# Minibinder mutations at the strand edges of a chitin-binding domain protein

A site built from exposed β-strand edges poses a double chemical problem: its backbone amides and carbonyls need hydrogen-bond partners, while the nonpolar side chains between the edges need a complementary surface. The target here, a chitin-binding type-3 domain-containing protein from Actinomycetes, presented such a site to a 69-residue minibinder. Every structure and every effect on binding described below was computed, not measured.

Target sequence: MYFTATGLPEGATATFTPLSVESGESSRLTIATSATTPEGTYTITVTGTGTDTSHTATYTLTVTSGSPGGCGDLPAWEAARAYVPNDEVSHNGHKWKSTWYSTGAEPGHPNSWAVWQDLGAC

Starting binder: SDDDRITIHIELALVEDENGDLYLRPTRVSAEVDGRPVPLSVLRRTPDSMVVEVVASNGRVVTLEMDLN

Computed backbone of the complex, before any changes:
Amino acid sequence: MYFTATGLPEGATATFTPLSVESGESSRLTIATSATTPEGTYTITVTGTGTDTSHTATYTLTVTSGSPGGCGDLPAWEAARAYVPNDEVSHNGHKWKSTWYSTGAEPGHPNSWAVWQDLGAC
Amino acid sequence: SDDDRITIHIELALVEDENGDLYLRPTRVSAEVDGRPVPLSVLRRTPDSMVVEVVASNGRVVTLEMDLN
Repeated sequence: MYFTATGLPEGATATFTPLSVESGESSRLTIATSATTPEGTYTITVTGTGTDTSHTATYTLTVTSGSPGGCGDLPAWEAARAYVPNDEVSHNGHKWKSTWYSTGAEPGHPNSWAVWQDLGAC
Repeated sequence: SDDDRITIHIELALVEDENGDLYLRPTRVSAEVDGRPVPLSVLRRTPDSMVVEVVASNGRVVTLEMDLN
């Protein structure tokens, strides 16, 4: 059965590796977006075509932008909020993971190095 | 590349039911940003669908809803 995909926006691609499989086998679908991919909701139709059959699957791709300097759905750090180990927040364009109990310890401040782990820019 | 390329990998199994009807079943999902593996959030999973989300550091969000039937 051979795979095709349609409905992708400009700046996005879909690739199957391998392009064809038999029953009980698997293919890797790779969906890639870029900076030029327009925001929106797109319906991607994946079609498998065999000798006697064809089947479709519908995937919905949504491309949006978050806040500048935001880290997805992470809550922003709040000075009055009590944090516990493994809490995650955004602050000053970085994702931070709490390593110990704290309130009022600003991520990235030199005095807070022991309670926040920098997980990188976001 | 400043986190401009968001890639989602889906392992699709070709499954045959008792009637000989074929369908595609996602068995594994993963994500990369500019070729670096990143965590992928599963927002919903039901017997019939799965919704995943990837967020890049530039604030771009890609969400994929997959029909599992």

In the starting model, binder strand 1 paired with the target backbone from Gly24 to Thr33, and strand 5 paired with the target from Thr58 to Gly66. Binder Ile10, Leu12, Leu64 and Met66 met a nonpolar patch formed by target Leu29, Ile31, Tyr59 and Leu61. Binder Leu14, Leu22 and Leu24 covered the area around target Met1 and Phe3. Each trial added mutations to the running best, initially this design, and was compared with it.

## Trial 1: L14K and L64Q

L14K with L64Q was predicted to destabilize the complex. On strand 1, binder Lys14 lost the leucine's contact with target Val21 and its backbone bond to Gly24. On strand 5, Gln64 hydrogen-bonded to the backbone of target Thr60 but left Ile31. Both mutations put polar groups against nonpolar surface, a likely cost that could not be divided between them.

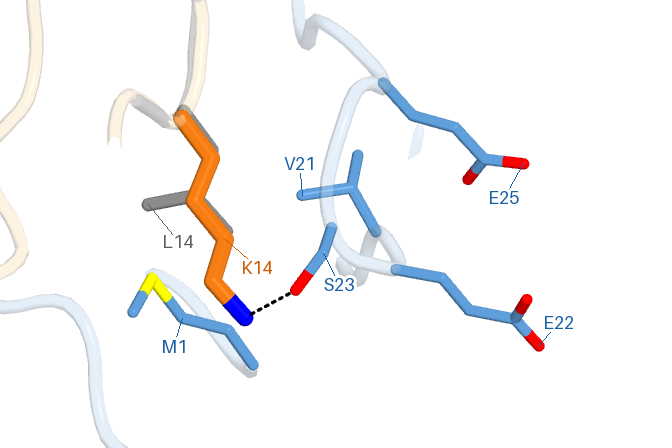
L14K beside target Met1, Val21 and Ser23, with the old side chain gray, the new one orange and target residues blue. Here and below, any dashes link polar atoms that lie close in one sampled model; only those that persist from model to model count as bonds in the text.

## Trial 2: I10A, L22Y, E65R and D67P

The combination of I10A, L22Y, E65R and D67P came out ahead in the prediction and became the running best. Binder Ala10 kept its backbone bond to target Leu29 but gave up side-chain contact with Leu29 and Ile31. Binder Tyr22, on strand 2, still lay against target Met1 and His55, and binder Arg65 stayed paired with target Thr60. Binder Pro67, lacking an amide hydrogen, traded a backbone bond to target Thr58 for contact with Tyr59. Binder Val62 also reached target Thr33. No single mutation could be credited.

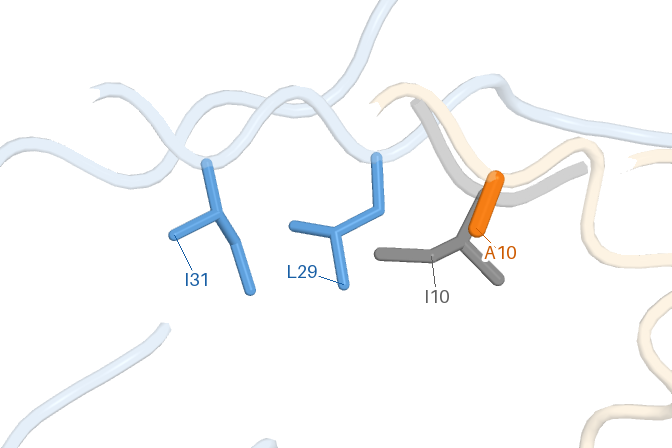
I10A near target Leu29 and Ile31.

## Trial 3: D3Y and V61S

With D3Y and V61S, predicted binding was improved, and both were carried forward. Binder Ser61 retained strand 5's backbone bond to target Thr64 and added a side-chain hydrogen bond that valine could not make. Binder loop position 3 had no lasting target contact before or after, while binder Thr7 settled against target Ala32. The trial did not separate the two mutations' effects.

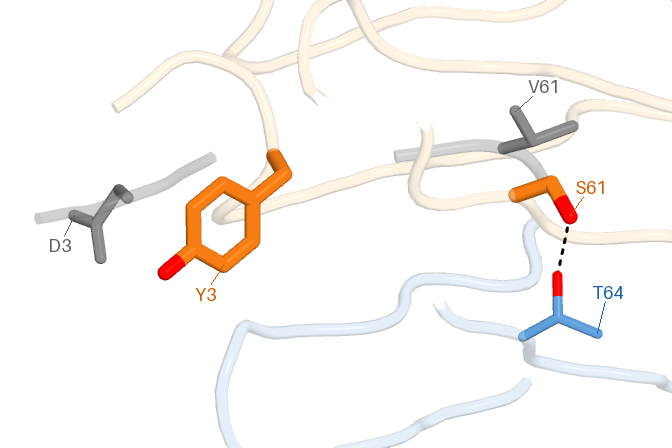
V61S and D3Y, with target Thr64.

## Trial 4: D21G and S61A

D21G with S61A left predicted binding essentially unchanged, and neither was kept. Binder position 21, on strand 2, only grazed target His55 in either form. Binder Ala61 preserved backbone pairing with target Thr64 but lost the hydroxyl's bond, suggesting that this bond mattered little unless Gly21 compensated.

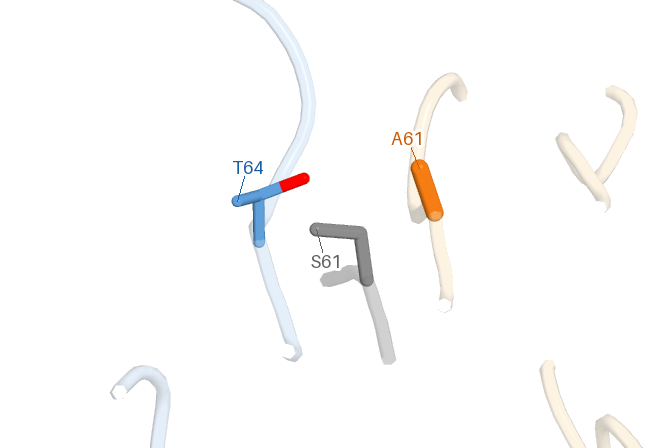
S61A next to target Thr64.

## Trial 5: L12F

L12F alone scored below the running best. On strand 1, Leu12 had rested on target Leu29 and paired with Ser27. Phenylalanine kept both interactions and also reached target Phe3 and Phe16, but binder Leu24 lost target Phe3 and met Ala57 instead. The larger ring may have disturbed the neighboring fit by more than its new contacts repaid.

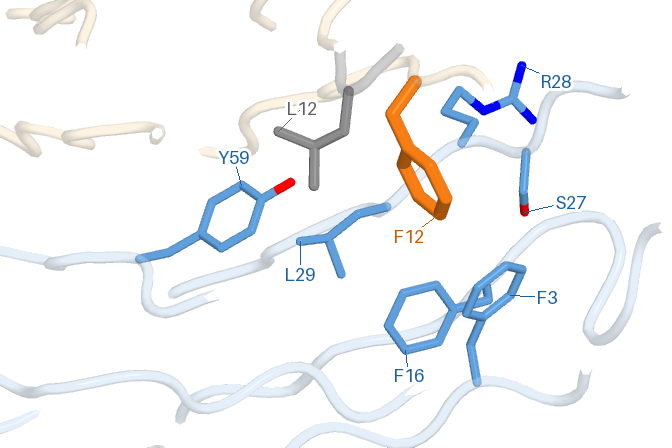
L12F among target Phe3, Phe16, Ser27 and Leu29.

## Trial 6: L14V

The L14V variant was predicted to bind worse. Binder Val14 retained backbone bonds to target Gly24 and Glu25 and contact with Met1 and Ser23, but touched Phe3 in place of Val21. Gains elsewhere, including binder Leu12 against target Tyr59, did not offset the change. Being nonpolar was apparently insufficient here, and leucine's reach and shape probably mattered too.

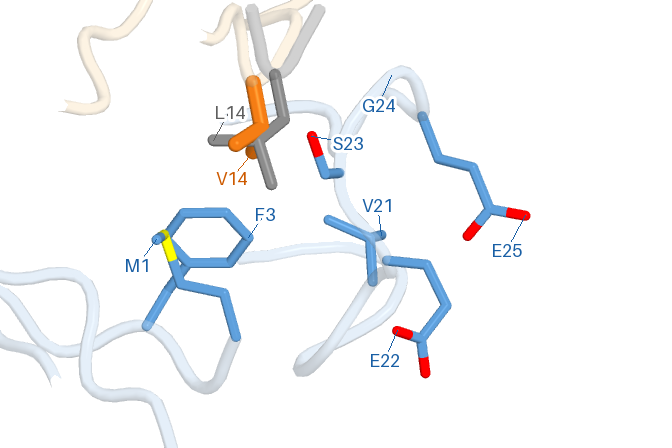
L14V with target Met1, Phe3, Val21 and Ser23.

## Trial 7: L12I and L24F

L12I together with L24F came out behind in the prediction. Binder Ile12 remained paired with target Ser27, but its side chain moved from target Leu29 to Tyr59. On strand 2, Phe24 kept target Phe3 and extended to Val46, His55 and Ala57. As with L12F, broader contact did not mean a better fit, though either mutation could have been responsible.

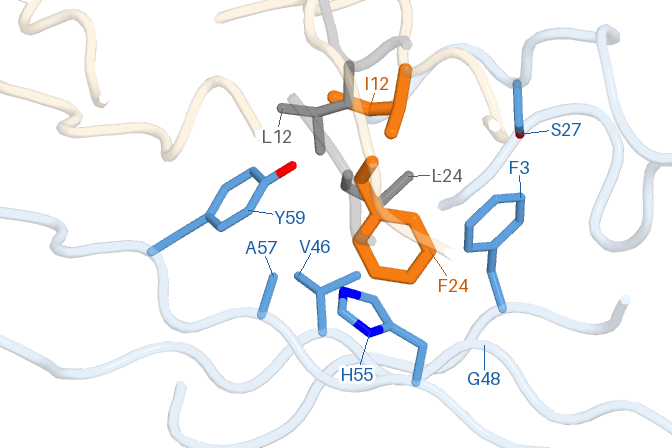
L24F and L12I amid target Phe3, Val46, His55, Ala57 and Tyr59.

## Trial 8: R60Q, L64H, R65K and M66Y

R60Q, L64H, R65K and M66Y were together predicted to destabilize the complex severely. The variant could not be placed reliably, so its contacts were unknown. Previously, binder Arg60 had bonded to the backbone of target Thr37, and binder Arg65 to target Thr60. Binder Leu64 had covered target Ile31, Tyr59 and Leu61, sharing Tyr59 with binder Met66. A polar histidine in that patch was one plausible cause among these strand 5 changes.

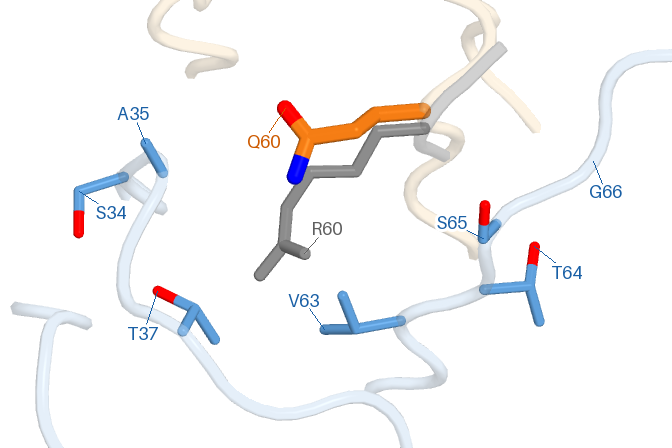
R60Q with target Ser34, Ala35 and Thr37.

## Trial 9: L14H, E16D, Y22H and V62A

With L14H, E16D, Y22H and V62A, predicted binding was sharply reduced. Hydrogen bonds appeared from binder His14 to the backbone of target Glu22 and Ser23, from binder Asp16 to target Ser23, and from the backbone of binder His22 to target His55. Binder Ala62 lost the valine's contact with target Thr33. New polar bonds must repay the cost of shedding water, and these may have been a poor exchange for nonpolar surface.

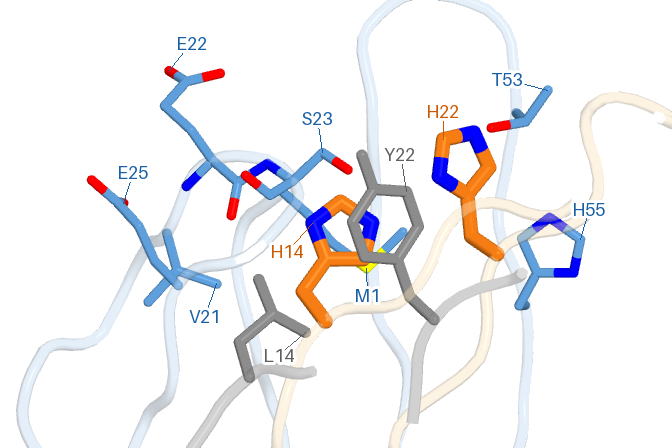
L14H and Y22H near target Met1, Glu22, Ser23 and His55.

## Trial 10: E11Q, Y22W, R60H and T63D

The variant carrying E11Q, Y22W, R60H and T63D scored below the running best. Binder Gln11 shifted from target Arg28 to Ser26, and binder His60 lay against target Ser65 instead of bonding to Thr37. Binder Trp22 added contact with target Ser23, while binder Asp63 stayed paired with target Thr62. The interactions with target Ala32 and Thr64 gained in trial 3 disappeared. These scattered losses pointed to no single cause.

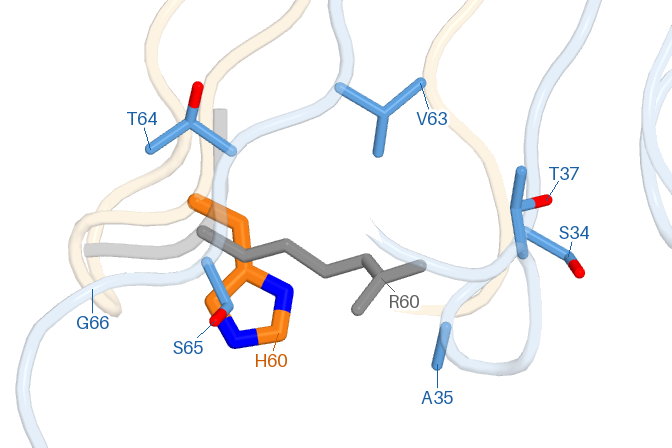
R60H beside target Thr37 and Ser65.

## Trial 11: I8L, A10I, R65E and M66L

Combining I8L, A10I, R65E and M66L gave a design predicted to bind worse. Binder Ile10 regained contact with target Leu29 and Ile31, whereas binder Glu65 held target Thr60 through the backbone only, losing the arginine's side-chain interactions. Binder Leu8 still paired with target Ile31, and binder Leu66 still touched target Tyr59. The contacts did not clearly explain the decline.

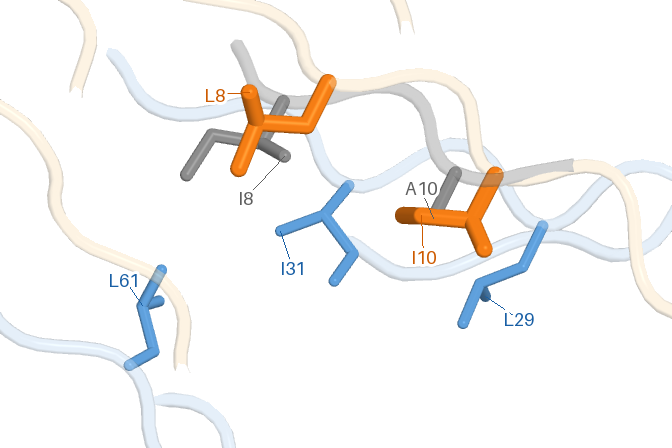
A10I and I8L with target Leu29, Ile31 and Leu61.

## Trial 12: D2P

D2P alone was predicted to stabilize the complex and joined the running best. Neither aspartate nor proline at this position in the binder's N-terminal loop made persistent contact with the target, so the interface offered no explanation. Stiffening the loop or removing a negative charge might have helped indirectly.

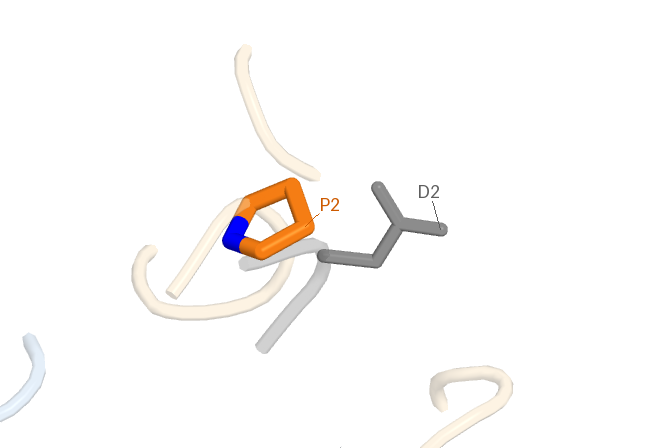
D2P, with the old binder laid onto the new pose and no target residue close enough to draw.

## Trial 13: I8T, A10K, E16L and N58Y

I8T, A10K, E16L and N58Y together came out far behind in the prediction, with no dependable bound arrangement. Beforehand, binder Ile8 and Ala10 had paired with target Ile31 and Leu29, binder Glu16 had brushed target Ser23, and binder loop residue Asn58 had no regular partner. Placing polar threonine and charged lysine beside the nonpolar patch may have undermined strand 1, but neither was tested alone.

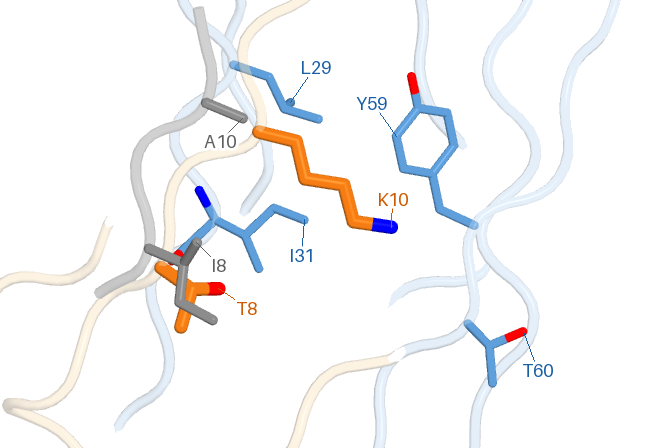
A10K and I8T near target Leu29 and Ile31, with the variant laid onto the earlier design's pose.

## Trial 14: L64Q and M66F

L64Q with M66F reduced predicted binding. Binder Gln64 kept target Ile31 and Leu61 and bonded to the Thr60 backbone, but lost Tyr59. Binder Phe66 rested on that tyrosine as methionine had. Taken with trials 1 and 8, this suggested that binder position 64 preferred a nonpolar side chain, even when a polar one found a hydrogen bond.

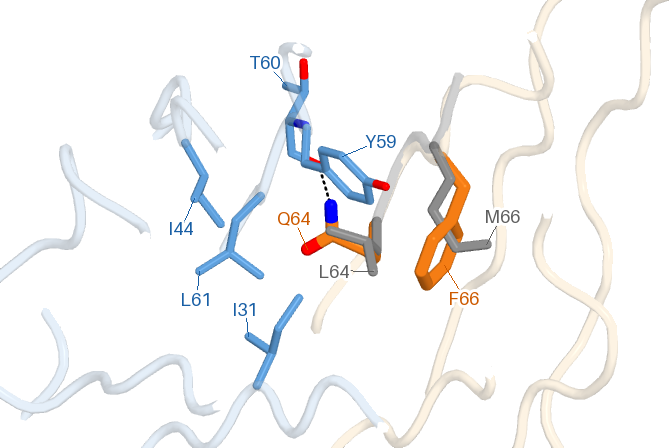
L64Q and M66F by target Ile31, Tyr59, Thr60 and Leu61.

## Trial 15: A10I, L14Y, S61E and R65S

The set A10I, L14Y, S61E and R65S scored below the running best. Binder Tyr14 kept the leucine's partners, but binder Tyr22 slipped from target Met1 toward Ser23, perhaps crowded by the new ring. Binder Ile10 gained side-chain contact with target Leu29, binder Glu61 still bonded to target Thr64, and binder Ser65 lost the side-chain bond to target Thr60. Their separate contributions remained unresolved.

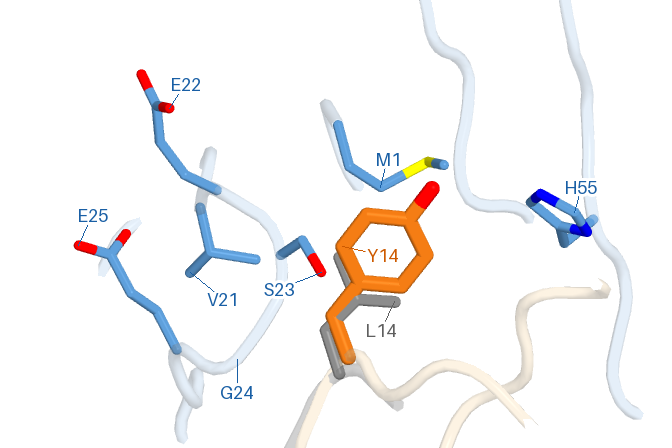
L14Y beside target Met1, Val21 and Ser23.

## Trial 16: A10I, N58S, S61V and R65E

A10I, N58S, S61V and R65E came out about level in the prediction and were not adopted. Binder Ile10 again leaned on target Leu29, and binder Ser58 merely skimmed the target around Cys71. Binder Val61 and Glu65 lost side-chain bonds to target Thr64 and Thr60 while keeping their strand pairing. Three of these mutations restored starting residues, which argued against Ala10, Ser61 or Arg65 being essential to the binder's earlier gains.

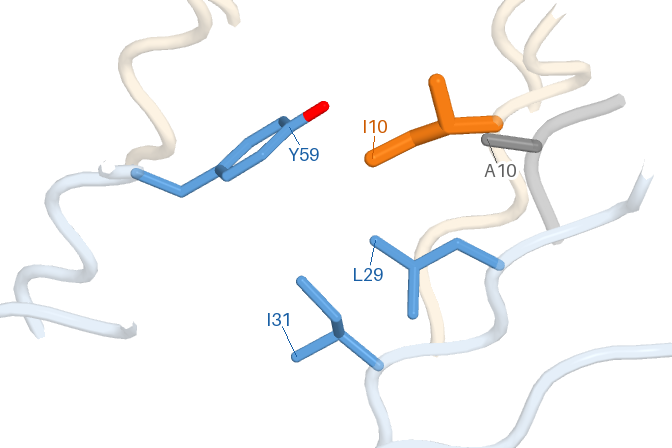
A10I with target Leu29, Ile31 and Tyr59.

## Trial 17: A10H, L12D, A13L and G59S

With A10H, L12D, A13L and G59S, the design was predicted to bind much worse. Binder Asp12 lost contact with target Leu29, while binder Leu13, previously a peripheral alanine, engaged target Phe16, Ser27 and Leu29. Binder Leu14 lost its backbone bonds to target Gly24 and Glu25. Binder His10 bonded to target Tyr59, and binder position 59 remained marginal. Strand 1 may have rearranged to present leucine rather than a carboxylate to the nonpolar patch, sacrificing some pairing.

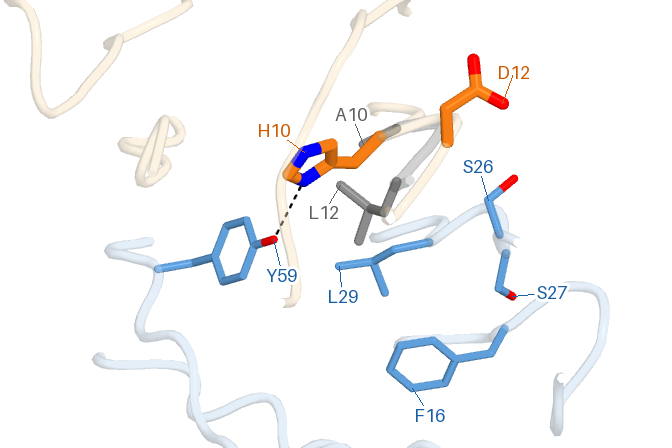
L12D and A10H among target Phe16, Ser27, Leu29 and Tyr59.

## Trial 18: E11R

E11R made no appreciable difference to predicted binding and was not kept. On strand 1, Glu11 had lain against target Arg28, whereas the arginine touched target Ser26. Tolerance of this charge reversal suggested that attraction to target Arg28 contributed little.

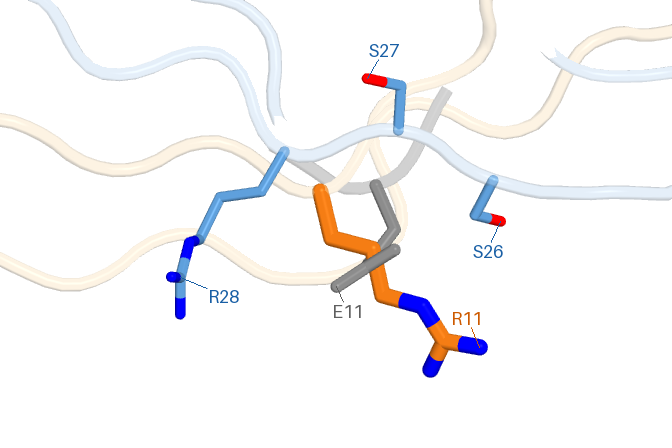
E11R alongside target Ser26, Ser27 and Arg28.

## Trial 19: R60K and L64F

R60K with L64F scored about even with the running best, which stayed in place. Binder Lys60 kept a bond to the backbone of target Ser34 but lost Thr37. Binder Phe64 covered target Ile31, Tyr59 and Leu61 as leucine had, although binder Val62 left target Thr33. This patch seemed able to accept a larger side chain that remained nonpolar.

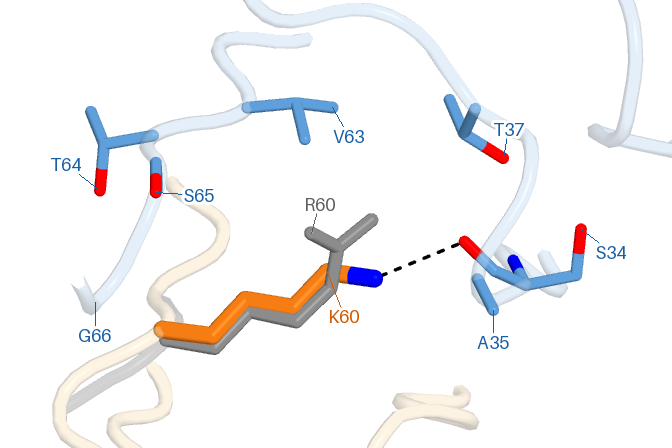
R60K near target Ser34, Ala35 and Thr37.

## The resulting design

The overall best was the design from trial 12, carrying D2P, D3Y, I10A, L22Y, V61S, E65R and D67P. It came out far ahead of the starting binder in the prediction, with a confidently modelled interface.

Final binder: SPYDRITIHAELALVEDENGDYYLRPTRVSAEVDGRPVPLSVLRRTPDSMVVEVVASNGRSVTLRMPLN

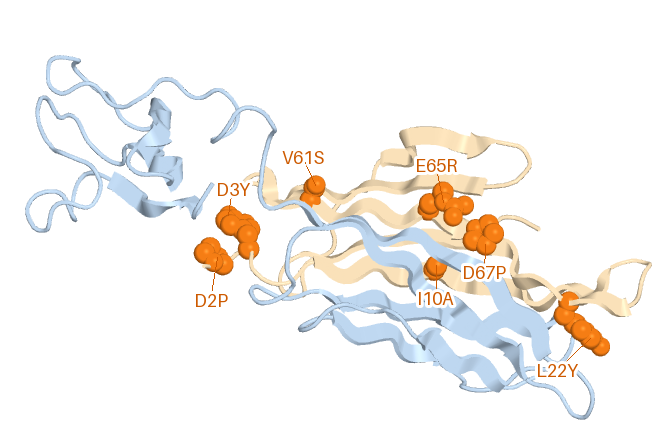
The whole final complex, with the target pale blue, the binder pale orange and side chains that differ from the start as orange spheres.

## What this target wants from a binder

The predictions favored backbone pairing along both target edges. Binder positions 4, 6, 8, 10, 12 and 14 followed the target from Ala35 to Gly24, while binder positions 61, 63 and 65 paired with target Thr64, Thr62 and Thr60.

Between those edges, they favored well-fitted nonpolar side chains. The clearest preferences, each backed by a single mutation, were binder Leu12 against target Leu29 and binder Leu14 against target Met1 and Val21. Every variant that replaced either leucine fell behind. Combined mutations suggested leucine or phenylalanine at binder position 64, over target Ile31, Tyr59 and Leu61. The best design also placed Tyr22 on target Met1 and His55, Leu24 on target Phe3, and Met66 and Pro67 on target Tyr59, although none of these binder residues was tested in isolation.

Binder position 11 tolerated either charge, position 10 accommodated alanine or isoleucine, and side-chain hydrogen bonds at 61 and 65 appeared dispensable. Arginine or lysine at binder position 60 reached the target's loop backbone, and proline at position 2 helped without a steady contact.

The predictions argued against polar or charged side chains facing the nonpolar surface, particularly at binder positions 12, 14 and 64 and possibly at 8 and 10. They also argued against choosing a mutation simply for its extra contacts, since added rings and hydrogen bonds repeatedly accompanied weaker predicted binding.